# Side-chain changes in a minibinder against a DUF2147 domain protein

Target, a DUF2147 domain-containing protein from Hyphomicrobiales: MSNLLRTIASVGVAALCGLAPVASYAATAQSLGTYQTTDRKMDFALALCGNSGKELCVTLAAARGDADTPQTHQFIGKYVVDHAKPSGKNTWKGSMTVQGYTMNGTLTLKPGVNFVMHGCAYVVVCNDFTLIPALQ

Starting minibinder, 83 residues: NKEEFIADAFQLIDALLDYAQNNPFSMFLFNLARKLLKYVNKKMNKELKKKFKKDKKKIKKKIKEFAKEHGIDVEEIEKELEQ

Predicted starting complex, target first:
Amino acid sequence: MSNLLRTIASVGVAALCGLAPVASYAATAQSLGTYQTTDRKMDFALALCGNSGKELCVTLAAARGDADTPQTHQFIGKYVVDHAKPSGKNTWKGSMTVQGYTMNGTLTLKPGVNFVMHGCAYVVVCNDFTLIPALQ
Amino acid sequence: NKEEFIADAFQLIDALLDYAQNNPFSMFLFNLARKLLKYVNKKMNKELKKKFKKDKKKIKKKIKEFAKEHGIDVEEIEKELEQ
């Protein structure tokens, strides 16, 4: 019987530190679903975003048919609404800049019903852009 | 003042129509531009309508061209623009 003492030093490294980064990484994004133009040629992905998790981000997810122009195609995967600030229940305020002109608007979600962008020039001249739920 | 507002509004209409050409919000911007033109036209008196006649003609042409390119009923647009 040889006196071979095998010392297995199991240093139990507590892996507790590994859980905190994962939790931080998971905290901020929540999908609100995909909504389409009324002709269903463009898809928009709605998500909560920002450090608070209460801001609205809208991404152009797809364009089809005659809606998929080269210029529209360049927006696929990009924000068309970028960190819009909450202004009420399922309501955000956003802005759009067109060749140096800044316009402000209100974005309203009725879950499962529609998403409406209400935008105004000079406060008083307004128009709506309505998205409907994507077909599941 | 009113004249400065009208001039700025015609510039904004022109910018909206240019930006709408190939933008995911093209119809929203196009319709906003048309509504803004109607608003501005209602705000002009006879003297201002004479002063901005060339600007209005340019914008009406751009609206009709956009309508043709996007399969929008040009006859309906032309009736709107006659007001």
């Amino acid at each position: 019987m040889s006196n071979l003492l095998r010392t297995i030093a199991s240093v139990g490294v507590a892996a507790l530190c590994g859980l905190a980064p994962v939790a931080s990484y998971a905290a901020t994004a929540q999908s609100l679903g995909t909504y389409q133009t009324t002709d269903r040629k463009m898809d928009f992905a709605l998500a909560l975003c920002g450090n608070s998790g209460k801001e609205l981000c809208v991404t152009l997810a797809a364009a089809r048919g005659d809606a998929d122009t080269p210029q529209t195609h360049q927006f696929i995967g990009k924000y068309v609404v970028d960190h819009a600030k909450p202004s009420g229940k399922n309501t955000w305020k956003g802005s759009m800049t067109v060749q140096g002109y800044t316009m402000n608007g209100t974005l309203t979600l009725k879950p499962g019903v529609n998403f409406v962008m209400h935008g105004c020039a000079y406060v008083v001249v307004c128009n709506d852009f309505t998205l409907i739920p994507a077909l599941q | 003042n009113k004249e400065e507002f009208i001039a700025d509004a015609f510039q904004l209409i022109d910018a909206l129509l240019d930006y709408a050409q190939n933008n995911p919000f093209s119809m929203f911007l196009f319709n906003l531009a048309r509504k803004l033109l109607k608003y501005v036209n209602k705000k002009m008196n006879k003297e201002l309508k004479k002063k901005f006649k060339k600007d209005k003609k340019k914008i009406k042409k751009k609206i009709k061209e956009f309508a043709k390119e996007h399969g929008i009923d040009v006859e309906e647009i032309e009736k709107e623009l006659e007001q």

The site lay mostly on the target's strands and was largely hydrophobic. The binder's helix 1 ran past target residues V98, Q99, Y101, M103 and Y122. The loop after it reached target F75, V80, M96, M117 and F129, and helix 2 lay along the target strand from V124 to F129.

All structures and binding effects described here were computed, and none was measured. Each variant was made from, and compared with, the best design up to that point, called the template.

1. After F28→I, the binder was predicted to bind far more loosely. In helix 2, the ring of F28 had lain across target M117, G119, N127, D128 and F129. Isoleucine kept the backbone hydrogen bond to N127 but packed only against F129, and binder A9 lost its backbone hydrogen bond to target Y122. Glycine has no side chain, so G119 probably leaves a flat patch that a ring covers better than a short, branched group.

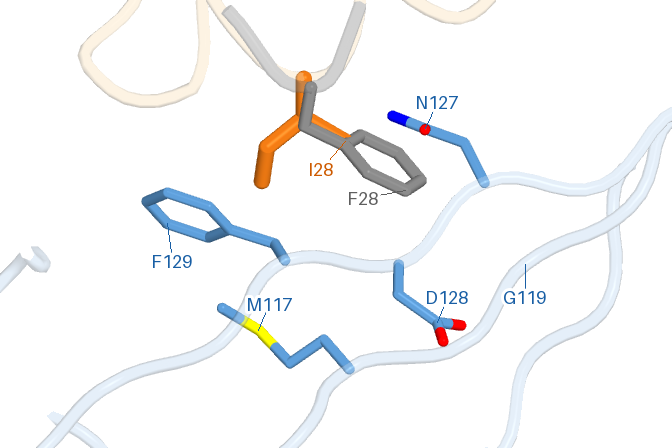
F28→I beside target M117, G119, N127, D128 and F129, with the old side chain in gray, the new one in orange and target residues in blue. The close-ups each come from a single predicted structure, whose polar contacts are dashed; the discussion ignores those that don't recur across predictions.

2. Q83→N was predicted to preserve affinity for the target, and the template was kept. Neither amide made a steady target contact from the binder's last position, so shortening the side chain presumably left the interface undisturbed.

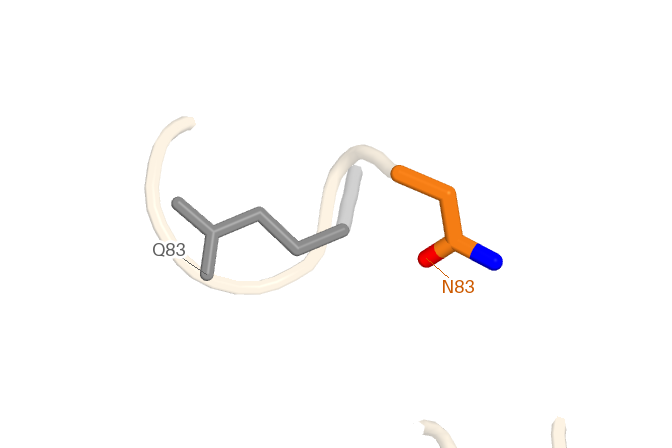
Q83→N, with no target residue close enough to be drawn.

3. According to the model, A9→R likely diminished binding. In helix 1, A9 had packed against target Y122 and formed a backbone hydrogen bond with it. Arginine still touched the tyrosine, but the hydrogen bond disappeared, as did the packing of binder F5 on the same ring. A small side chain here may let Y122 settle close against the helix.

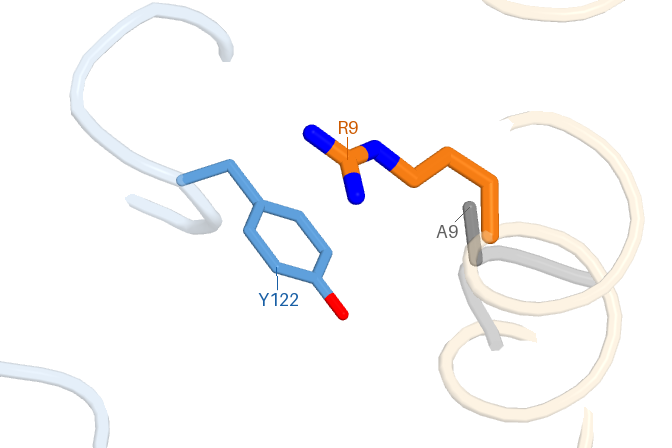
A9→R beside target Y122.

4. The N22→I variant's predicted engagement with the target remained steady, and the mutation was not adopted. At the end of helix 1, N22 had rested on target Q71, whereas isoleucine only grazed Q71 and F75. Binder D8 also lost its hydrogen bond to target Y122, which suggests that neither interaction contributed much.

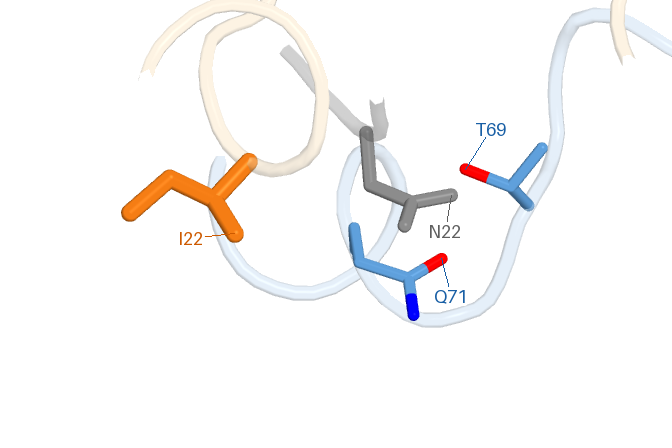
N22→I near target T69 and Q71.

5. P24→Q gave a binder expected to bind more weakly than the template. In the binder's loop, proline had packed against target F75, and glutamine touched both F75 and V80, so lost contacts did not explain the result. Proline may hold the loop in a useful shape, and a polar amide may be a poorer partner for these nonpolar residues.

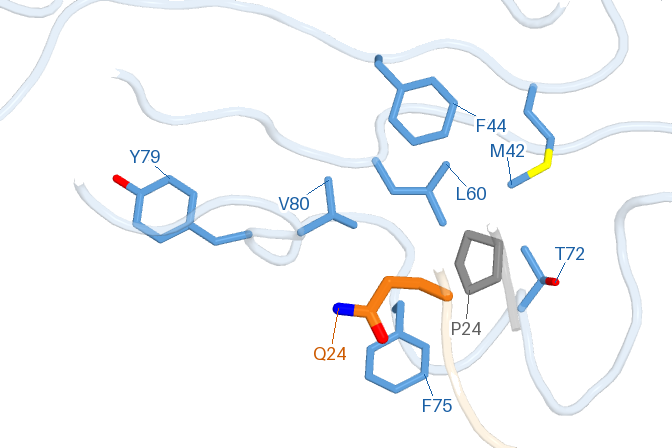
P24→Q among target residues including F44, L60, F75 and V80.

6. Bearing F25→D/F28→L/L32→Q, the binder was predicted to bind much less strongly. The model could not place it on the target with confidence, so its new contacts were unknown. In the template, loop residue F25 had sat among target V80, M96, M117 and F129, while F28 and L32 in helix 2 together covered V125 to F129. Putting a charge and an amide on this hydrophobic face while removing the F28 ring was plausibly costly, though the loss could not be assigned to one mutation.

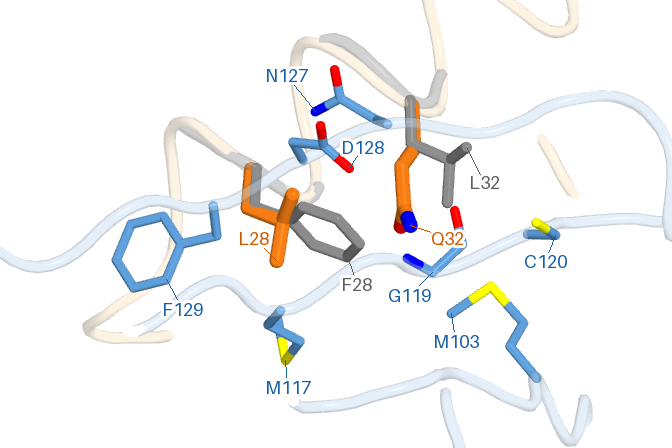
L32→Q and F28→L, with the variant laid onto the template's pose, near target M103, M117, G119, N127 and F129.

7. After N22→H/F25→W/L36→F, modelled binding was far looser. H22 only brushed target Q71 and F75. W25 gained a hydrogen bond to the backbone of target V80 and packing on V81 but left M96, and F36 in helix 2 added target A121 to the leucine's partners, Y122 and V125. Meanwhile, binder A9 lost contact with Y122, and binder D8 lost its hydrogen bond to it. The bulkier side chains may together have pushed helix 1 out of place.

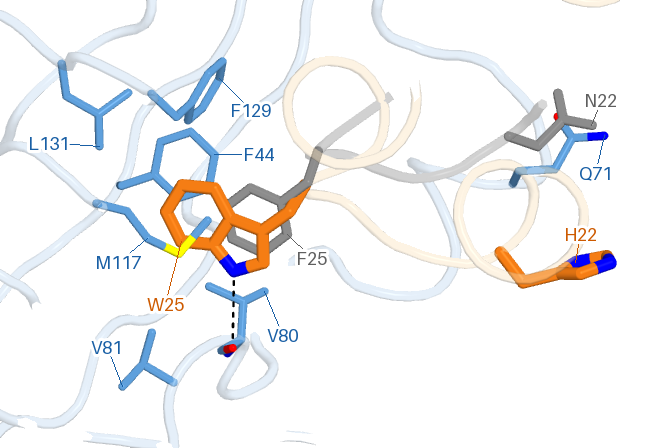
F25→W and N22→H near target Q71, V80, V81, M117 and F129.

8. Compared with the template, L16→W was predicted to reduce affinity. The leucine, in helix 1, had packed on target M103, whereas tryptophan lay against V98 and A121. Binder F28 picked up contact with M103, and binder D8 lost its hydrogen bond to target Y122. The indole was perhaps too large to take the leucine's place without disturbing its neighbours.

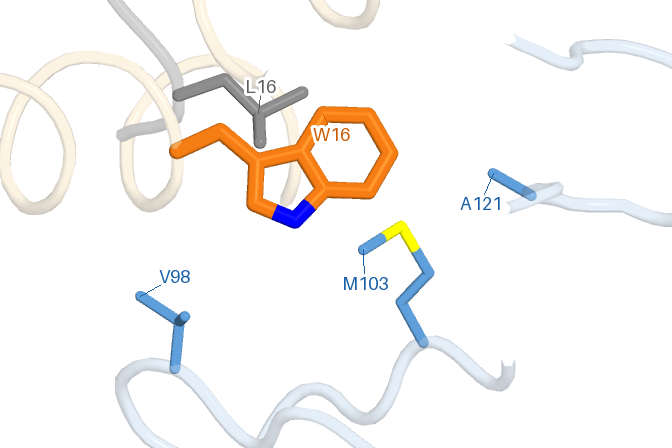
L16→W beside target V98, M103 and A121.

9. From the calculations, A15→W/K35→D/Y39→L likely diminished binding by a large margin. In helix 1, W15 traded the alanine's contact with target Q99 for M96 and V98, and binder Y19 lost V98. In helix 2, D35 still hydrogen-bonded to target N127 but lacked the lysine's packing there and its bond to the C126 backbone, while L39 kept target V125 and lost V124. The hydrogen bonds from the binder's F28 backbone to N127 and from its D8 to target Y122 also went. Shorter side chains may have loosened helix 2's hold on the strand, although the tryptophan could also have contributed.

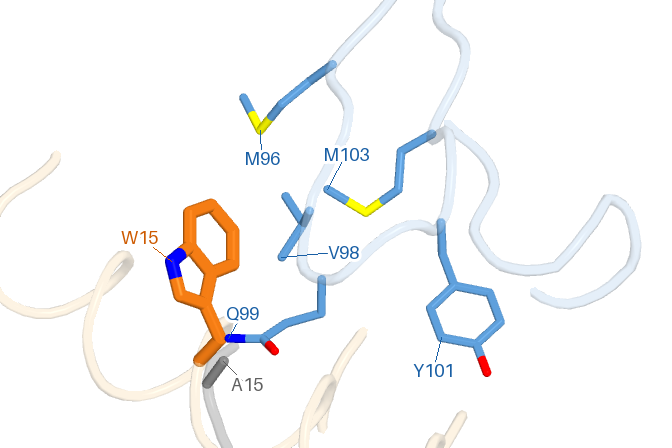
A15→W among target M96, V98, Q99, Y101 and M103.

10. The L12→F variant's predicted engagement with the target intensified, and it became the template. In helix 1, leucine had packed against target Y101 and Y122. Phenylalanine kept both and also reached M103 and A121, while binder L29 came into contact with M103. The ring probably filled hydrophobic space between the tyrosines that leucine had left open.

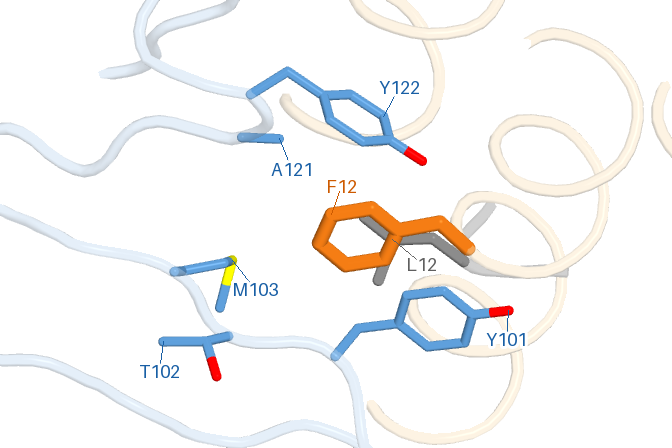
L12→F among target Y101, T102, M103, A121 and Y122.

11. Y19→E/F25→L/N31→E produced a binder computed to bind more strongly than the template, and all three mutations were carried forward alongside F12. E19, in helix 1, kept the tyrosine's contact with target V98. In the loop, L25 retained target M117 and F129 and exchanged V80 and M96 for F44. In helix 2, E31 formed a hydrogen bond to target N127, which the shorter asparagine had scarcely reached. Binder L29 gained target M96, and binder F28 lost M117. The new bond or the repacking could have helped, but no variant separated them.

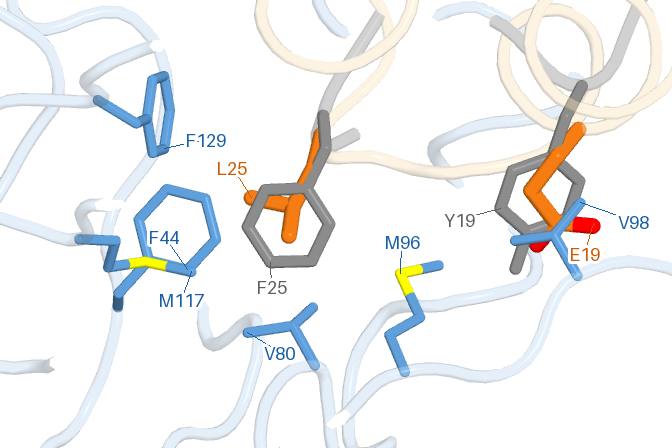
F25→L and Y19→E near target F44, V80, M96, V98, M117 and F129.

12. Bearing Q21→D/F28→T/L36→M, the binder was expected to bind the target far less strongly. D21, in helix 1, stayed at the fringe near target Q71, and M36 kept the leucine's contacts with target Y122 and V125. T28 retained only target F129, losing G119, D128 and both the packing and the backbone bond at N127. Helix 1 also shifted its contacts on target Y101, and binder A9 lost its bond to Y122. Given the F28→I result, removal of the ring was the likeliest cause.

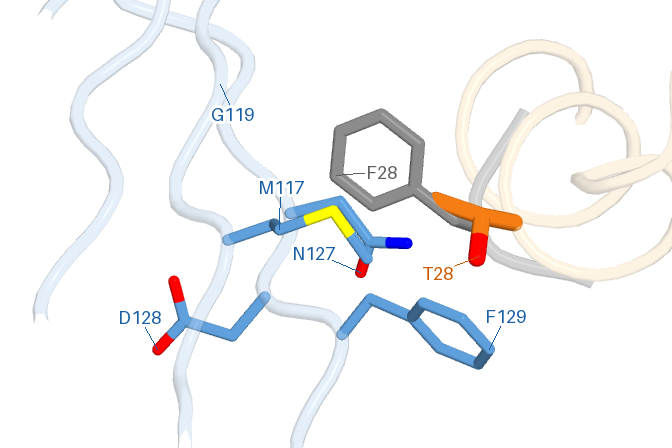
F28→T beside target M117, G119, N127, D128 and F129.

13. After A15→E/L25→V/K35→R, the binder likely bound much more loosely in the model. E15 still rested on target Q99, but V25 kept only F129, losing F44 and M117. R35 preserved the bond to the target's C126 backbone but not the one to N127. Binder A9 and Q11 lost their hydrogen bonds to target Y122 and Y101, respectively, and binder L29 left M96. Valine may have been too short for its hydrophobic pocket, though its effect was not isolated.

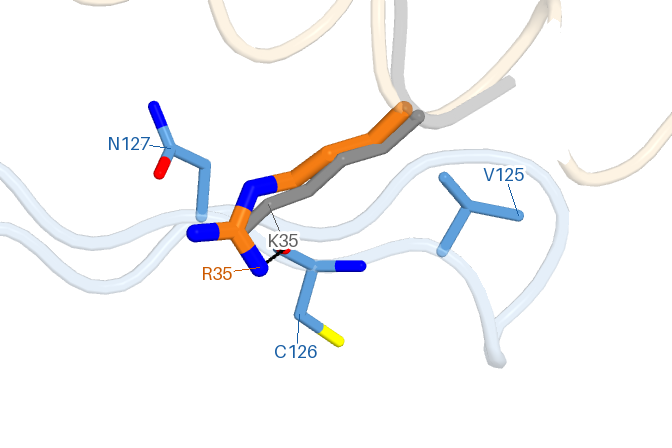
K35→R beside target V125, C126 and N127.

14. A15→R/N22→Q/L32→F was predicted to reduce affinity sharply. R15 added a hydrogen bond to the backbone of target Q99 and packing on Y101, while Q22 stayed peripheral. F32 lost target C126 and spread onto G119 and C120, and binder F28 lost G119. Binder L29's contact with target M96 and A9's bond to Y122 also disappeared, although binder D8 and L16 gained contacts. The new ring may have competed with F28 for the same surface, offsetting the gains.

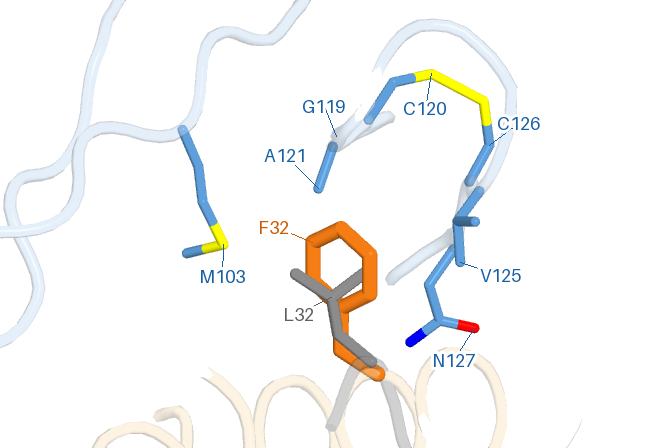
L32→F among target residues including M103, G119, C120, A121, V125 and N127.

15. By the model's estimate, Q11→K had essentially no effect on binding, and the template stayed unchanged. In helix 1, glutamine had both packed against target Y101 and hydrogen-bonded to it, whereas lysine only packed. That bond was apparently dispensable, perhaps because water can readily replace it.

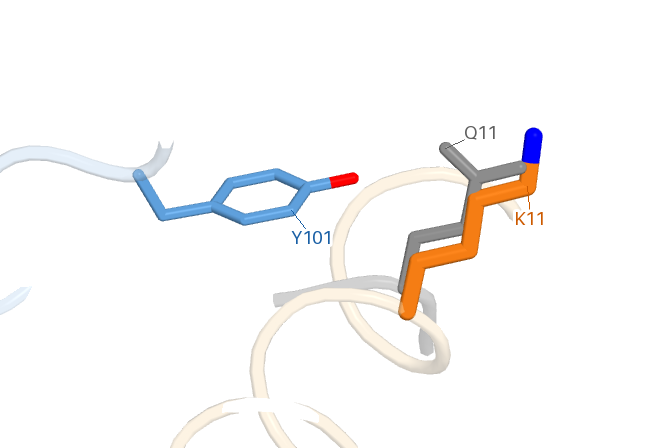
Q11→K beside target Y101.

16. The F28→N variant's predicted engagement with the target faded markedly. Asparagine touched only target F129, giving up the packing on G119, N127 and D128 and the backbone bond to N127. With no losses elsewhere, this result pointed directly to a need for a broad nonpolar side chain at this position.

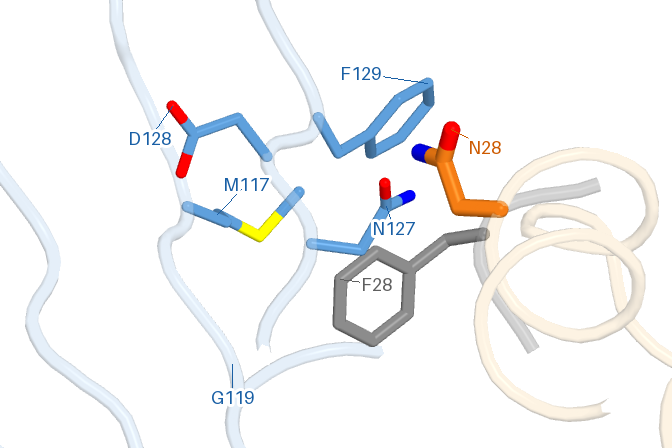
F28→N beside target M117, G119, N127, D128 and F129.

17. I59→V yielded a binder expected to bind about as strongly as the template, and it was not carried forward. This position in helix 3 had no steady target contact with either side chain, so trimming one carbon presumably mattered little.

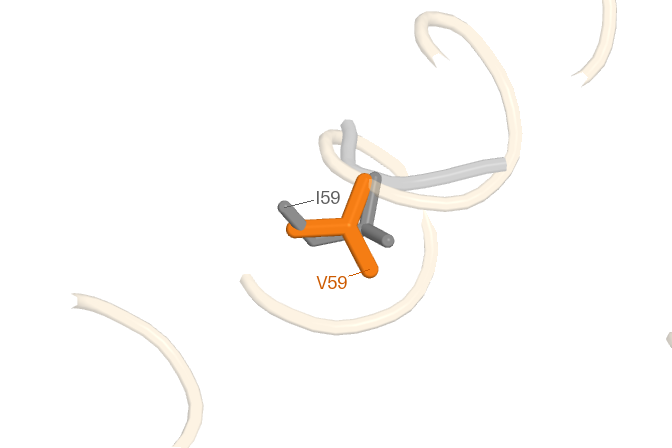
I59→V, with no target residue near enough to be drawn.

18. Bearing F5→Y/F28→Y/L29→Q, the binder was predicted to bind far less strongly. Y5 still packed on target Y122. Y28 reached target M103 and formed hydrogen bonds to the backbone of G119 and N127, but no longer packed on G119. In helix 2, Q29 only skimmed target M96 and V98, where leucine had packed on M96 and M103. Binder L16 lost M103, Q11 lost its packing on target Y101, and A9 lost its bond to Y122. Polar groups in this hydrophobic centre may have cost more than the new bonds repaid, though no single mutation could be blamed.

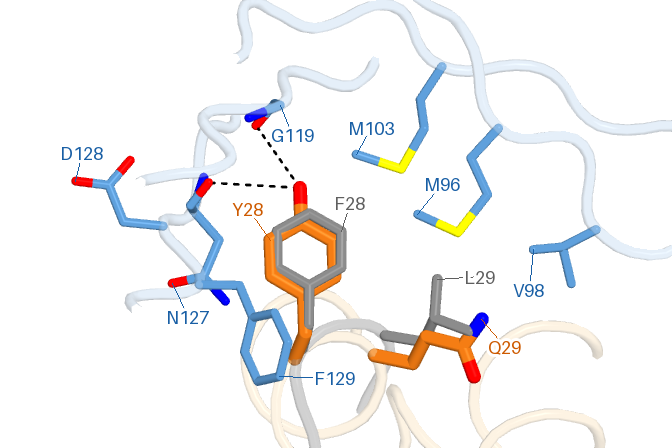
F28→Y and L29→Q near target M96, V98, M103, G119, N127 and F129.

The best design overall was variant 11, carrying L12→F/Y19→E/F25→L/N31→E. It was predicted to bind more tightly than the starting design, with a confidently modelled interface.

Final sequence: NKEEFIADAFQFIDALLDEAQNNPLSMFLFELARKLLKYVNKKMNKELKKKFKKDKKKIKKKIKEFAKEHGIDVEEIEKELEQ

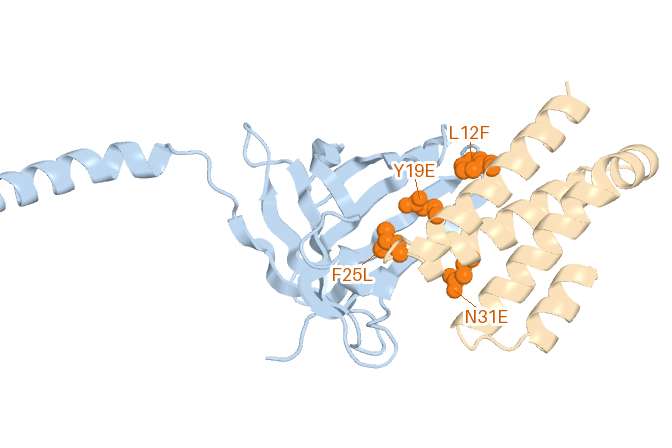
The final complex, with the target in pale blue, the binder in pale orange and the side chains that differ from the start as orange spheres.

For this target, the predictions favored a closely fitted hydrophobic face. The clearest preferences were phenylalanine at binder position 28, over target G119 and N127 to F129, and phenylalanine at 12, among target Y101, M103, A121 and Y122. Single mutations also favored alanine over arginine at 9, leucine over tryptophan at 16 and proline over glutamine at 24. Support for leucines at 25, 29, 32 and 36, a small residue at 15, and E31 and K35 as hydrogen-bond partners of target N127 came only from combined mutations. Binder positions 11, 22, 59 and 83 tolerated the single changes tried. The predictions argued against smaller side chains at 28, polar groups in the hydrophobic centre, and bulk that displaced existing contacts, even when it brought new ones.